The starting design was a 79-residue helical minibinder, modelled against the UPF0102 protein FKZ61_12775 from Chloroflexota. All structures and binding outcomes described here came from computation, and none was measured.

Target sequence: MPRDPRRSLGKTGEDLAAAHLTEAGLTILDRNWRCPAGEIDLVAQEMAPDFSRNGEPTPWLVLVEVRTRRGTHFGTALQSVTPRKQAKLREVAEHYVQQQGWTGPWRIDVVAIQMDRQGRLQAVEHIRHAVGGI

Starting design: MRLKFSPSEKKKLKVIYKELGLSEEDVPDNFSSDYSKVLRKVISKMNKVGGIGLNQFLEMSDEEAEQASKYVAKKKKEI

The two are predicted to dock like this:
Amino acid sequence: MPRDPRRSLGKTGEDLAAAHLTEAGLTILDRNWRCPAGEIDLVAQEMAPDFSRNGEPTPWLVLVEVRTRRGTHFGTALQSVTPRKQAKLREVAEHYVQQQGWTGPWRIDVVAIQMDRQGRLQAVEHIRHAVGGI
Amino acid sequence: MRLKFSPSEKKKLKVIYKELGLSEEDVPDNFSSDYSKVLRKVISKMNKVGGIGLNQFLEMSDEEAEQASKYVAKKKKEI
């Protein structure tokens, strides 16, 4: 079947993000999770301090939005997620948390994949706790 | 965020500035001044080194923000 370049770019970016997260020590739990409200690109778990519990190392459920860009770009991944998109990510993430019965801490991260015009990886930016109000 | 930091938010930013050995007086009112270059580096270090988001940090209690700031300062030396 012929490849859809837009599909290949999104899938390639997601694969790169998953690899980055795994190399950083996170465990990937789910990919492309869907509900009527939307989709979560990646779900992972990370052992990280919980400052509501005096910084004790705690398993965090991590819901990940993957952003992929091509060409020369100097902006940050955080600048590309609008307040409306952040609210949507929170809504979808809450559905996941409820459906899984997760009672521990959770957060939404953004992983930005920057590629050149030839599709070569230029940079990965991983923003922990990219969405507030959780 | 283009908004001005509240006094409470500035208080928390002063805590992380102090823990990183920066002058608390240099905490800017917002992101739009030349003085915000240091703030952007602080935010990046909080995130990459400490795993702490700016939004998360500003929403913490004062006690939590102090603990988080000290955690970031300790992790700075490990990198």

The binder sat across two neighbouring stretches of the target. At one, the target's Phe51 was surrounded by the binder's Ile52 and Met60, both in loops, and by Glu64, Gln67, Ala68 and Tyr71 of helix 4. At the other, near the target's C terminus, the contacts were more polar. The binder's Asn47, in helix 2, hydrogen-bonded to the backbone of target Arg128, while Gln56 and Glu59, in helix 3, bonded to target His129 and the Gly133 backbone, respectively.

## Step 1: N47R, M60H, A68I

Combining N47R, M60H and A68I gave a design far inferior by the score to the parent sequence, the best design so far. No reliable pose emerged. The mutations lengthened the side chain that had bonded to target Arg128 and altered two that had flanked target Phe51, so either patch could have been responsible.

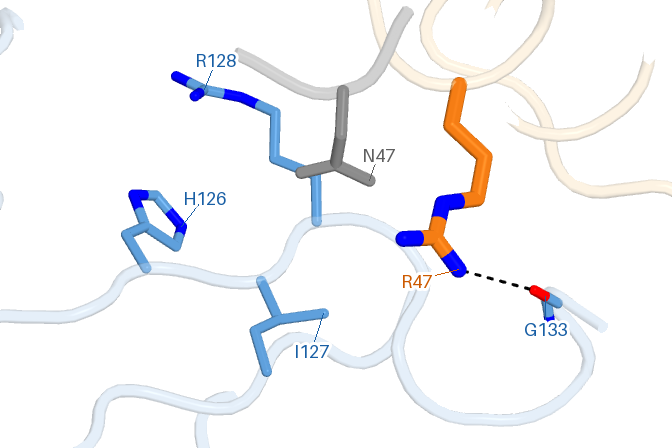
N47R beside target His126, Ile127 and Arg128, with the old side chain gray, the new one orange and target residues blue. The close-ups each come from a single predicted structure, whose polar contacts are dashed; some don't hold up in repeat predictions, and the text doesn't count them.

## Step 2: M60F, Y71E

With M60F and Y71E, the binder underperformed badly in silico and could not be placed with confidence. Binder Met60 had touched target Phe51, and Tyr71 had covered both Pro49 and Phe51. A charged glutamate plausibly suited that nonpolar surface poorly, although the rigid ring at binder position 60 may also have interfered.

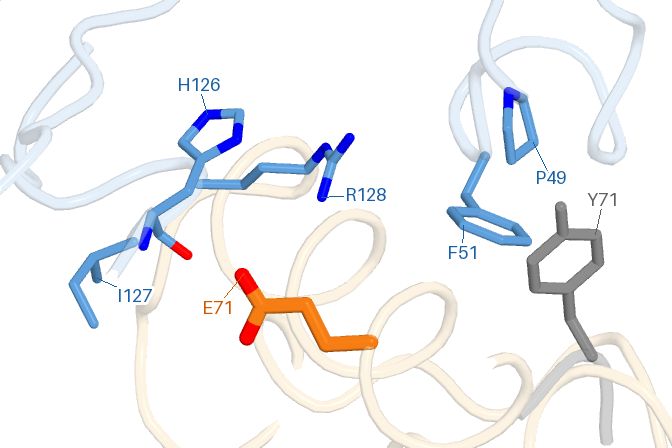
Y71E near target Pro49 and Phe51, with the variant overlaid on the earlier design's pose.

## Step 3: N47W, I52Y, E59H

The mutations N47W, I52Y and E59H were far inferior by the score, and the pose became uncertain. Large rings replaced the binder's Asn47, at target Arg128, and Ile52, at target Phe51, while histidine replaced the glutamate bonded to the target's Gly133 backbone. Crowding was one possible cause.

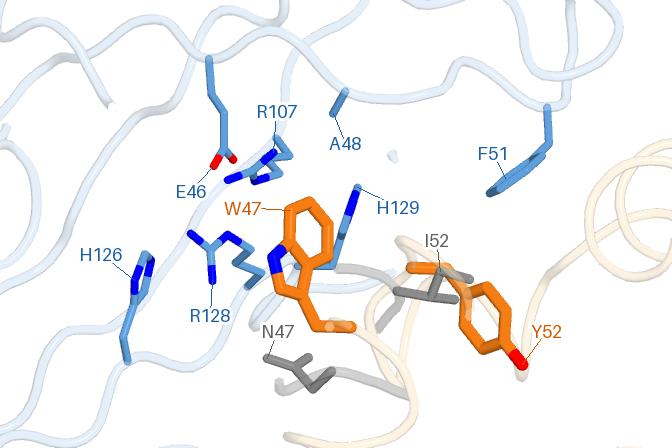
N47W and I52Y among target Phe51, His126, Arg128 and His129.

## Step 4: G51E, N55T

G51E and N55T together were about level with the parent sequence, which was retained. The binder's new Glu51 lay against target Arg128, which glycine had only grazed, while Thr55 made weaker contact with target Gly132 than asparagine had. Binder Phe31, Ser32 and Ser36 gained hydrogen bonds to target Gln79, but Asn47 lost its bond to the Arg128 backbone. Gains and losses may have cancelled.

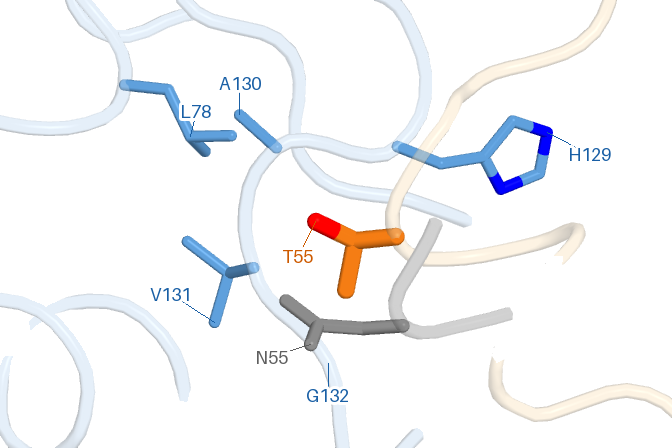
N55T near target Leu78, His129, Ala130 and Gly132.

## Step 5: N47M, I52L, E64N

A variant carrying N47M, I52L and E64N underperformed heavily in silico, with no dependable placement. Methionine could not reproduce the amide hydrogen bond from binder Asn47 to target Arg128. The other mutations reshaped two of the contacts around target Phe51, leaving the cause unresolved.

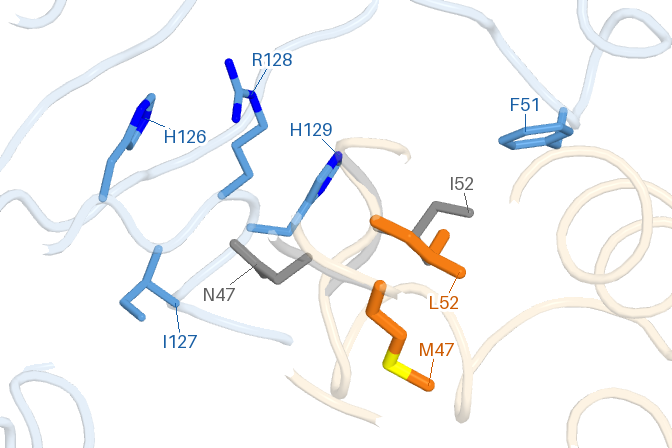
N47M and I52L near target Phe51, Ile127 and Arg128, superimposed on the earlier design's pose.

## Step 6: K45L, N47D, Q67N

K45L, N47D and Q67N made the design inferior by the score. Binder Asp47 formed a salt bridge with target Arg128 but gave up the bond to its backbone, and the shorter Asn67 scarcely reached target Phe51 and Asn54. Binder position 45 had no steady contact in either form. The new charge pair apparently did not repay the lost interactions.

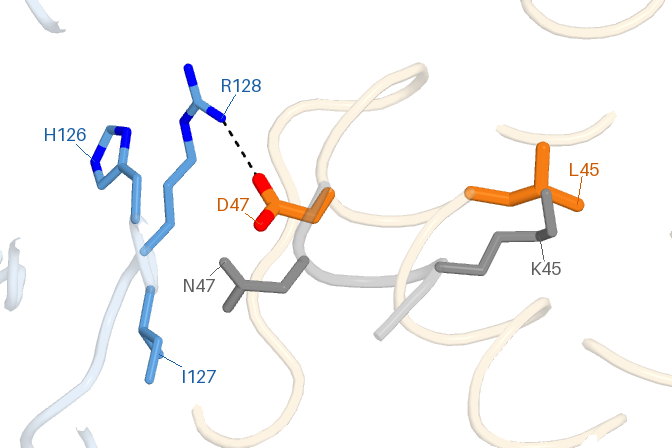
N47D and K45L, with target His126, Ile127 and Arg128.

## Step 7: L39M, G51K

The pair L39M and G51K outperformed the parent sequence in silico and was carried forward. Where glycine had offered almost nothing, binder Lys51 stretched along target Glu46, Ala48 and Arg128 and hydrogen-bonded to the backbone of target Met47. Lysine suits such a site because its long hydrocarbon stem can pack while its tip stays polar. Binder position 39 remained off the interface, making Lys51 the likelier contributor, though it was not tested alone.

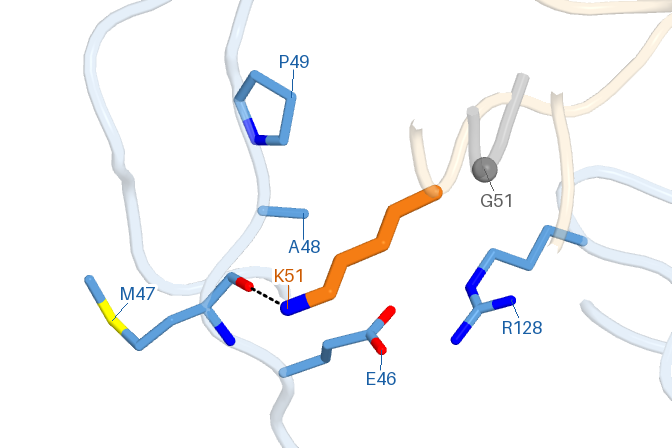
G51K beside target Glu46, Met47, Ala48 and Arg128.

## Step 8: L54M, Y71E

Introducing L54M and Y71E left the binder far inferior by the score, without a trustworthy pose. Binder Leu54 had made no steady target contact, whereas Tyr71 had rested on target Pro49 and Phe51. Glutamate at binder position 71 had now accompanied a lost pose with two different partners, suggesting that this surface disfavored its charge.

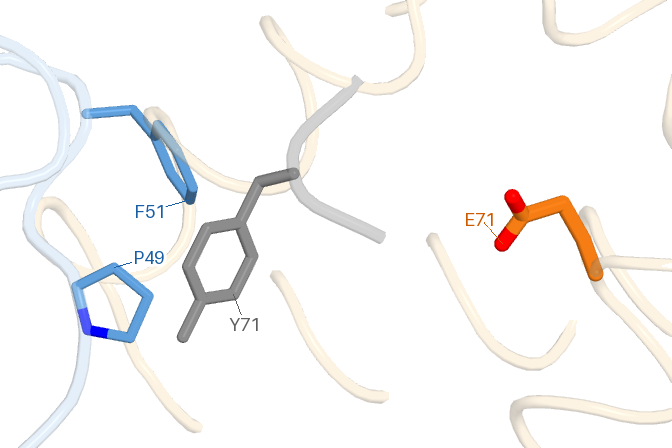
Y71E with target Pro49 and Phe51, the variant laid onto the earlier design's pose.

## Step 9: K51G, Q67K, A68L

Together, K51G, Q67K and A68L underperformed by a wide margin in silico, and the model found no convincing pose. Restoring glycine removed the side chain that had reached the target's Glu46 to Ala48 strand. Binder Gln67 and Ala68 had both touched target Phe51, where leucine may have needed more room than alanine.

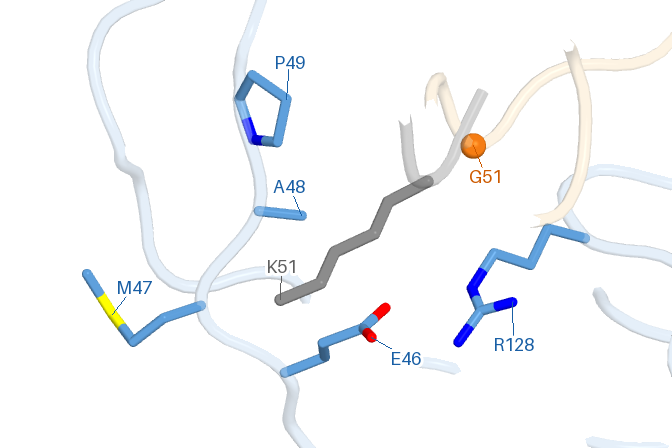
K51G near target Glu46, Met47, Ala48 and Arg128.

## Step 10: G53Q, Y71H

G53Q with Y71H proved far inferior by the score. Binder His71 still met target Pro49 and Phe51, and Gln53 added contacts with target Ile127 and Arg128. However, the pose shifted: binder Asn47 lost packing and a hydrogen bond with Arg128, and Lys51 left target Glu46 for Pro49. A side chain in place of the loop glycine may have displaced these neighbours.

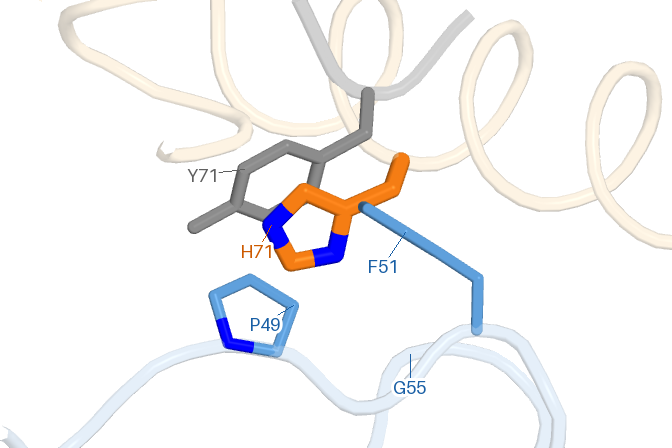
Y71H beside target Pro49, Phe51 and Gly55.

## Step 11: K48E, E64Y, A68L

After K48E, E64Y and A68L, the design underperformed severely in silico and had no well-defined pose. Binder Lys48 had only brushed target Arg128, but Glu64 and Ala68 had both lain against target Phe51. Enlarging the two together could have overfilled that space.

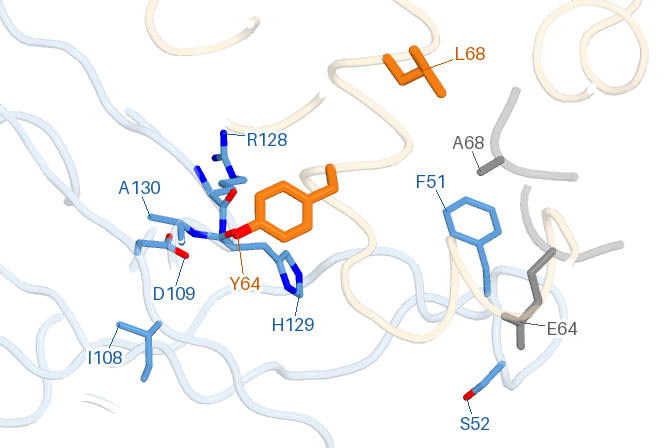
E64Y and A68L overlaid on the earlier design's pose, with target Phe51, Ser52, Arg128 and His129 among the residues drawn.

## Step 12: K45L, Q67K, K76L

The combination of K45L, Q67K and K76L was superior by the score and became the parent sequence. Binder Lys67 hydrogen-bonded to target Asn54, as glutamine had, but no longer packed against it or Phe51. Neither leucine touched the target steadily, so the contacts did not explain the gain. Leucine favors helices and might have steadied the binder itself. Evidently Q67K could be accommodated, despite its presence in step 9.

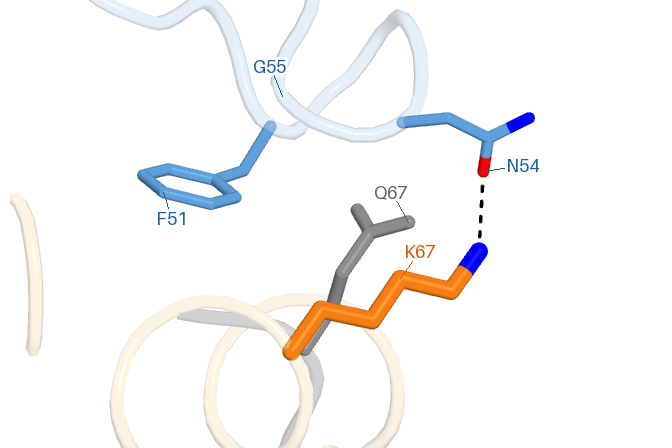
Q67K near target Phe51, Asn54 and Gly55.

## Step 13: G50A, L54F

With G50A and L54F added, the binder outperformed the parent sequence in silico, and both were kept. Binder positions 50 and 54 only skimmed target Pro49 and Arg128, respectively, before and after, and Asn47 lost one hydrogen bond to Arg128. The interface offered no clear explanation. Alanine may have stabilized helix 2, or phenylalanine may have improved internal packing.

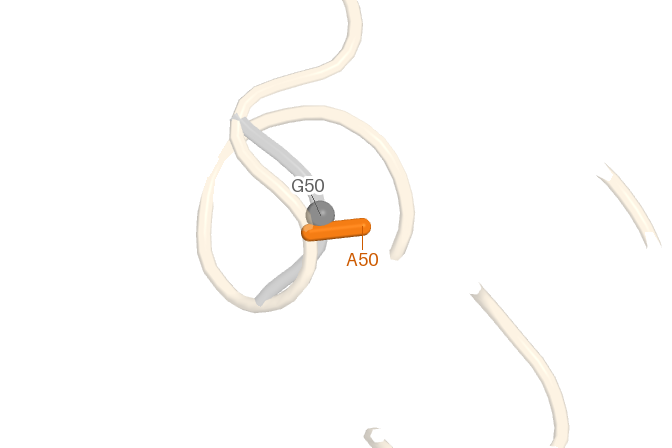
G50A, with no target residue close enough to be drawn.

## Step 14: Y35H, Y71I

Y35H and Y71I produced essentially no change by the score and were not adopted. Binder Ile71 kept contact with target Phe51 but not Pro49, and Lys67 lost its bond to target Asn54. Binder position 35 stayed off the interface. An aromatic ring thus seemed dispensable at position 71 when another nonpolar side chain took its place.

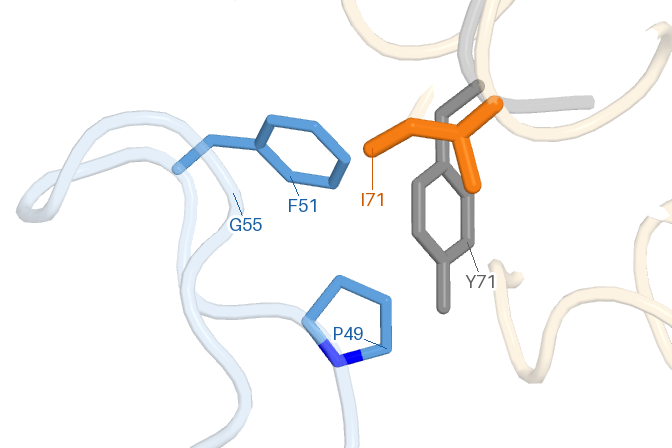
Y71I alongside target Pro49, Phe51 and Gly55.

## Step 15: N47S, I52V

The variant with N47S and I52V underperformed in silico. Binder Ser47 still hydrogen-bonded to target Arg128, but lacked asparagine's bonds to the His126 and Arg128 backbone, perhaps being too short. Binder Val52 stayed on target Phe51, while Met60 left it and Gln56 lost its bond to target His129. A few new contacts around target Pro49 to Ser52 apparently did not compensate.

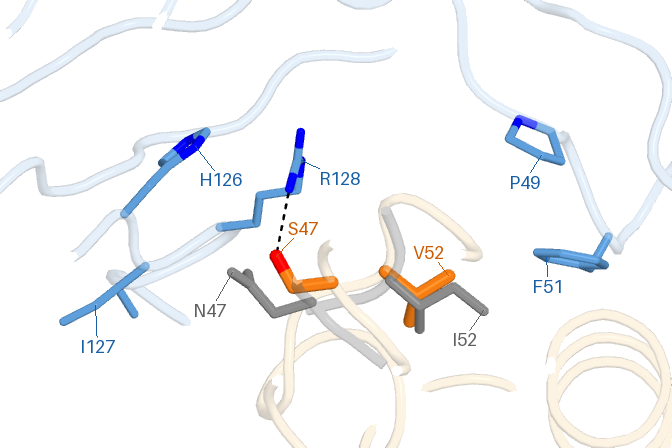
N47S and I52V with target Phe51, His126, Ile127 and Arg128.

## Step 16: N47I, M60Y

By the score, N47I with M60Y was far inferior to the parent sequence. Binder Ile47 hardly touched target Arg128, and the hydrogen bonds made by asparagine were gone. Binder Tyr60 still packed against target Phe51, as methionine had. The lost polar anchor was therefore the more apparent cause, though not an isolated one.

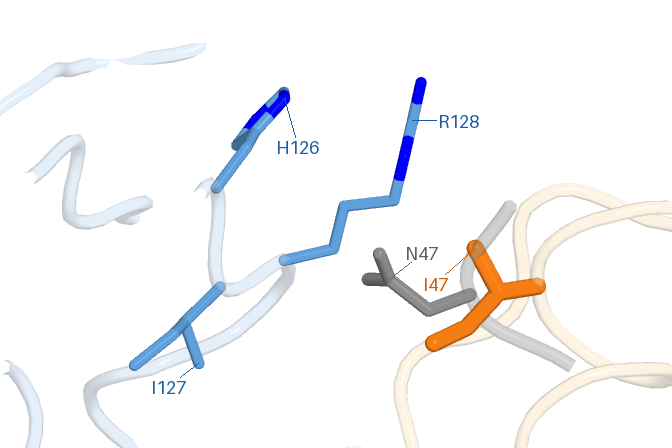
N47I next to target His126, Ile127 and Arg128.

## Step 17: Y35R, N55Q, E64L

Y35R, N55Q and E64L sharply underperformed in silico. Binder Asn55 had by now been bonding to the backbone of target His129 and Ala130, and the longer glutamine made only glancing contacts. Binder Leu64 retained target Phe51 but lost the bond to the Ser52 backbone, while position 35 remained out of contact. Binder Asn47 also lost its bond to the target's Arg128 backbone. A new salt bridge between binder Lys51 and target Glu46 seemingly could not offset these losses.

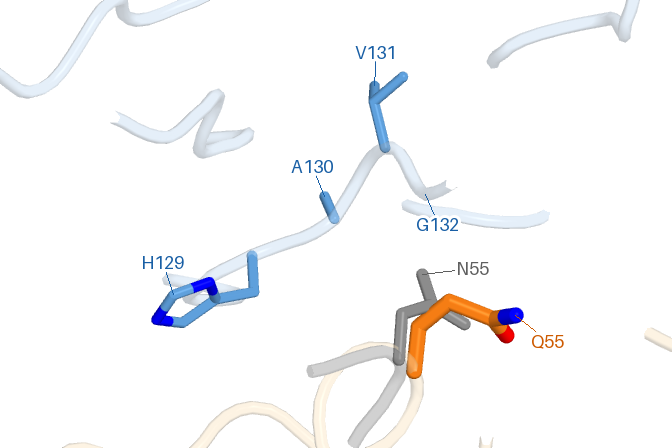
N55Q near target His129, Ala130, Val131 and Gly132.

## Step 18: A50S, I52V, Q56D

The set A50S, I52V and Q56D was far inferior by the score and yielded no credible pose. Binder Gln56 had both packed against and bonded to target His129, which a shorter, charged aspartate might not manage. Valine also trimmed the side chain facing target Phe51, and serine replaced an alanine that had just grazed target Pro49.

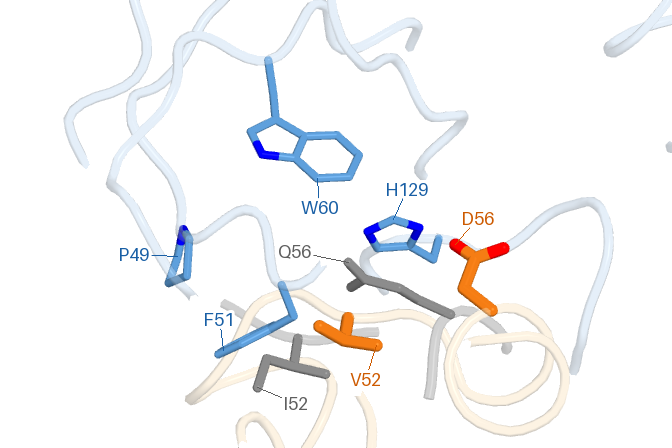
Q56D and I52V with target Pro49, Phe51, Trp60 and His129.

## The resulting design

The best design came from step 13 and carried L39M, K45L, G50A, G51K, L54F, Q67K and K76L. It was far superior to the start by the score, with a confidently predicted interface.

Final sequence: MRLKFSPSEKKKLKVIYKELGLSEEDVPDNFSSDYSKVMRKVISLMNKVAKIGFNQFLEMSDEEAEKASKYVAKKLKEI

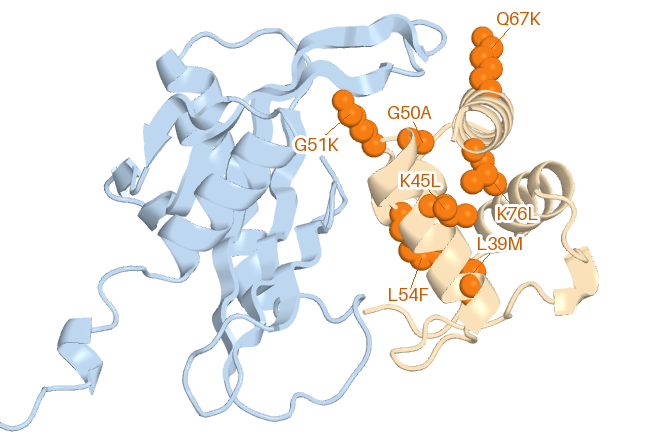
The final complex, with the target pale blue, the binder pale orange and side chains that differ from the start shown as orange spheres.

The predictions favored a close-fitting enclosure of target Phe51 by binder Ile52, Met60, Ala68, Tyr71 and the stem of Glu64. Isoleucine was tolerated at binder position 71, whereas glutamate there, or a larger residue at 68, always accompanied a lost pose.

They also favored polar side chains of the right length to reach the target's backbone: binder Asn47 to His126 and Arg128, Lys51 to Met47, Asn55 to His129 and Ala130, Glu59 to Gly133, and Glu64 to Ser52. Binder Gln56 and Lys67 added bonds to target His129 and Asn54. Every variant that replaced Asn47 underperformed, although each carried other mutations too. On this evidence, a designer should keep that asparagine and the long lysine at binder position 51, and avoid crowding target Phe51 or trading backbone hydrogen bonds for salt bridges.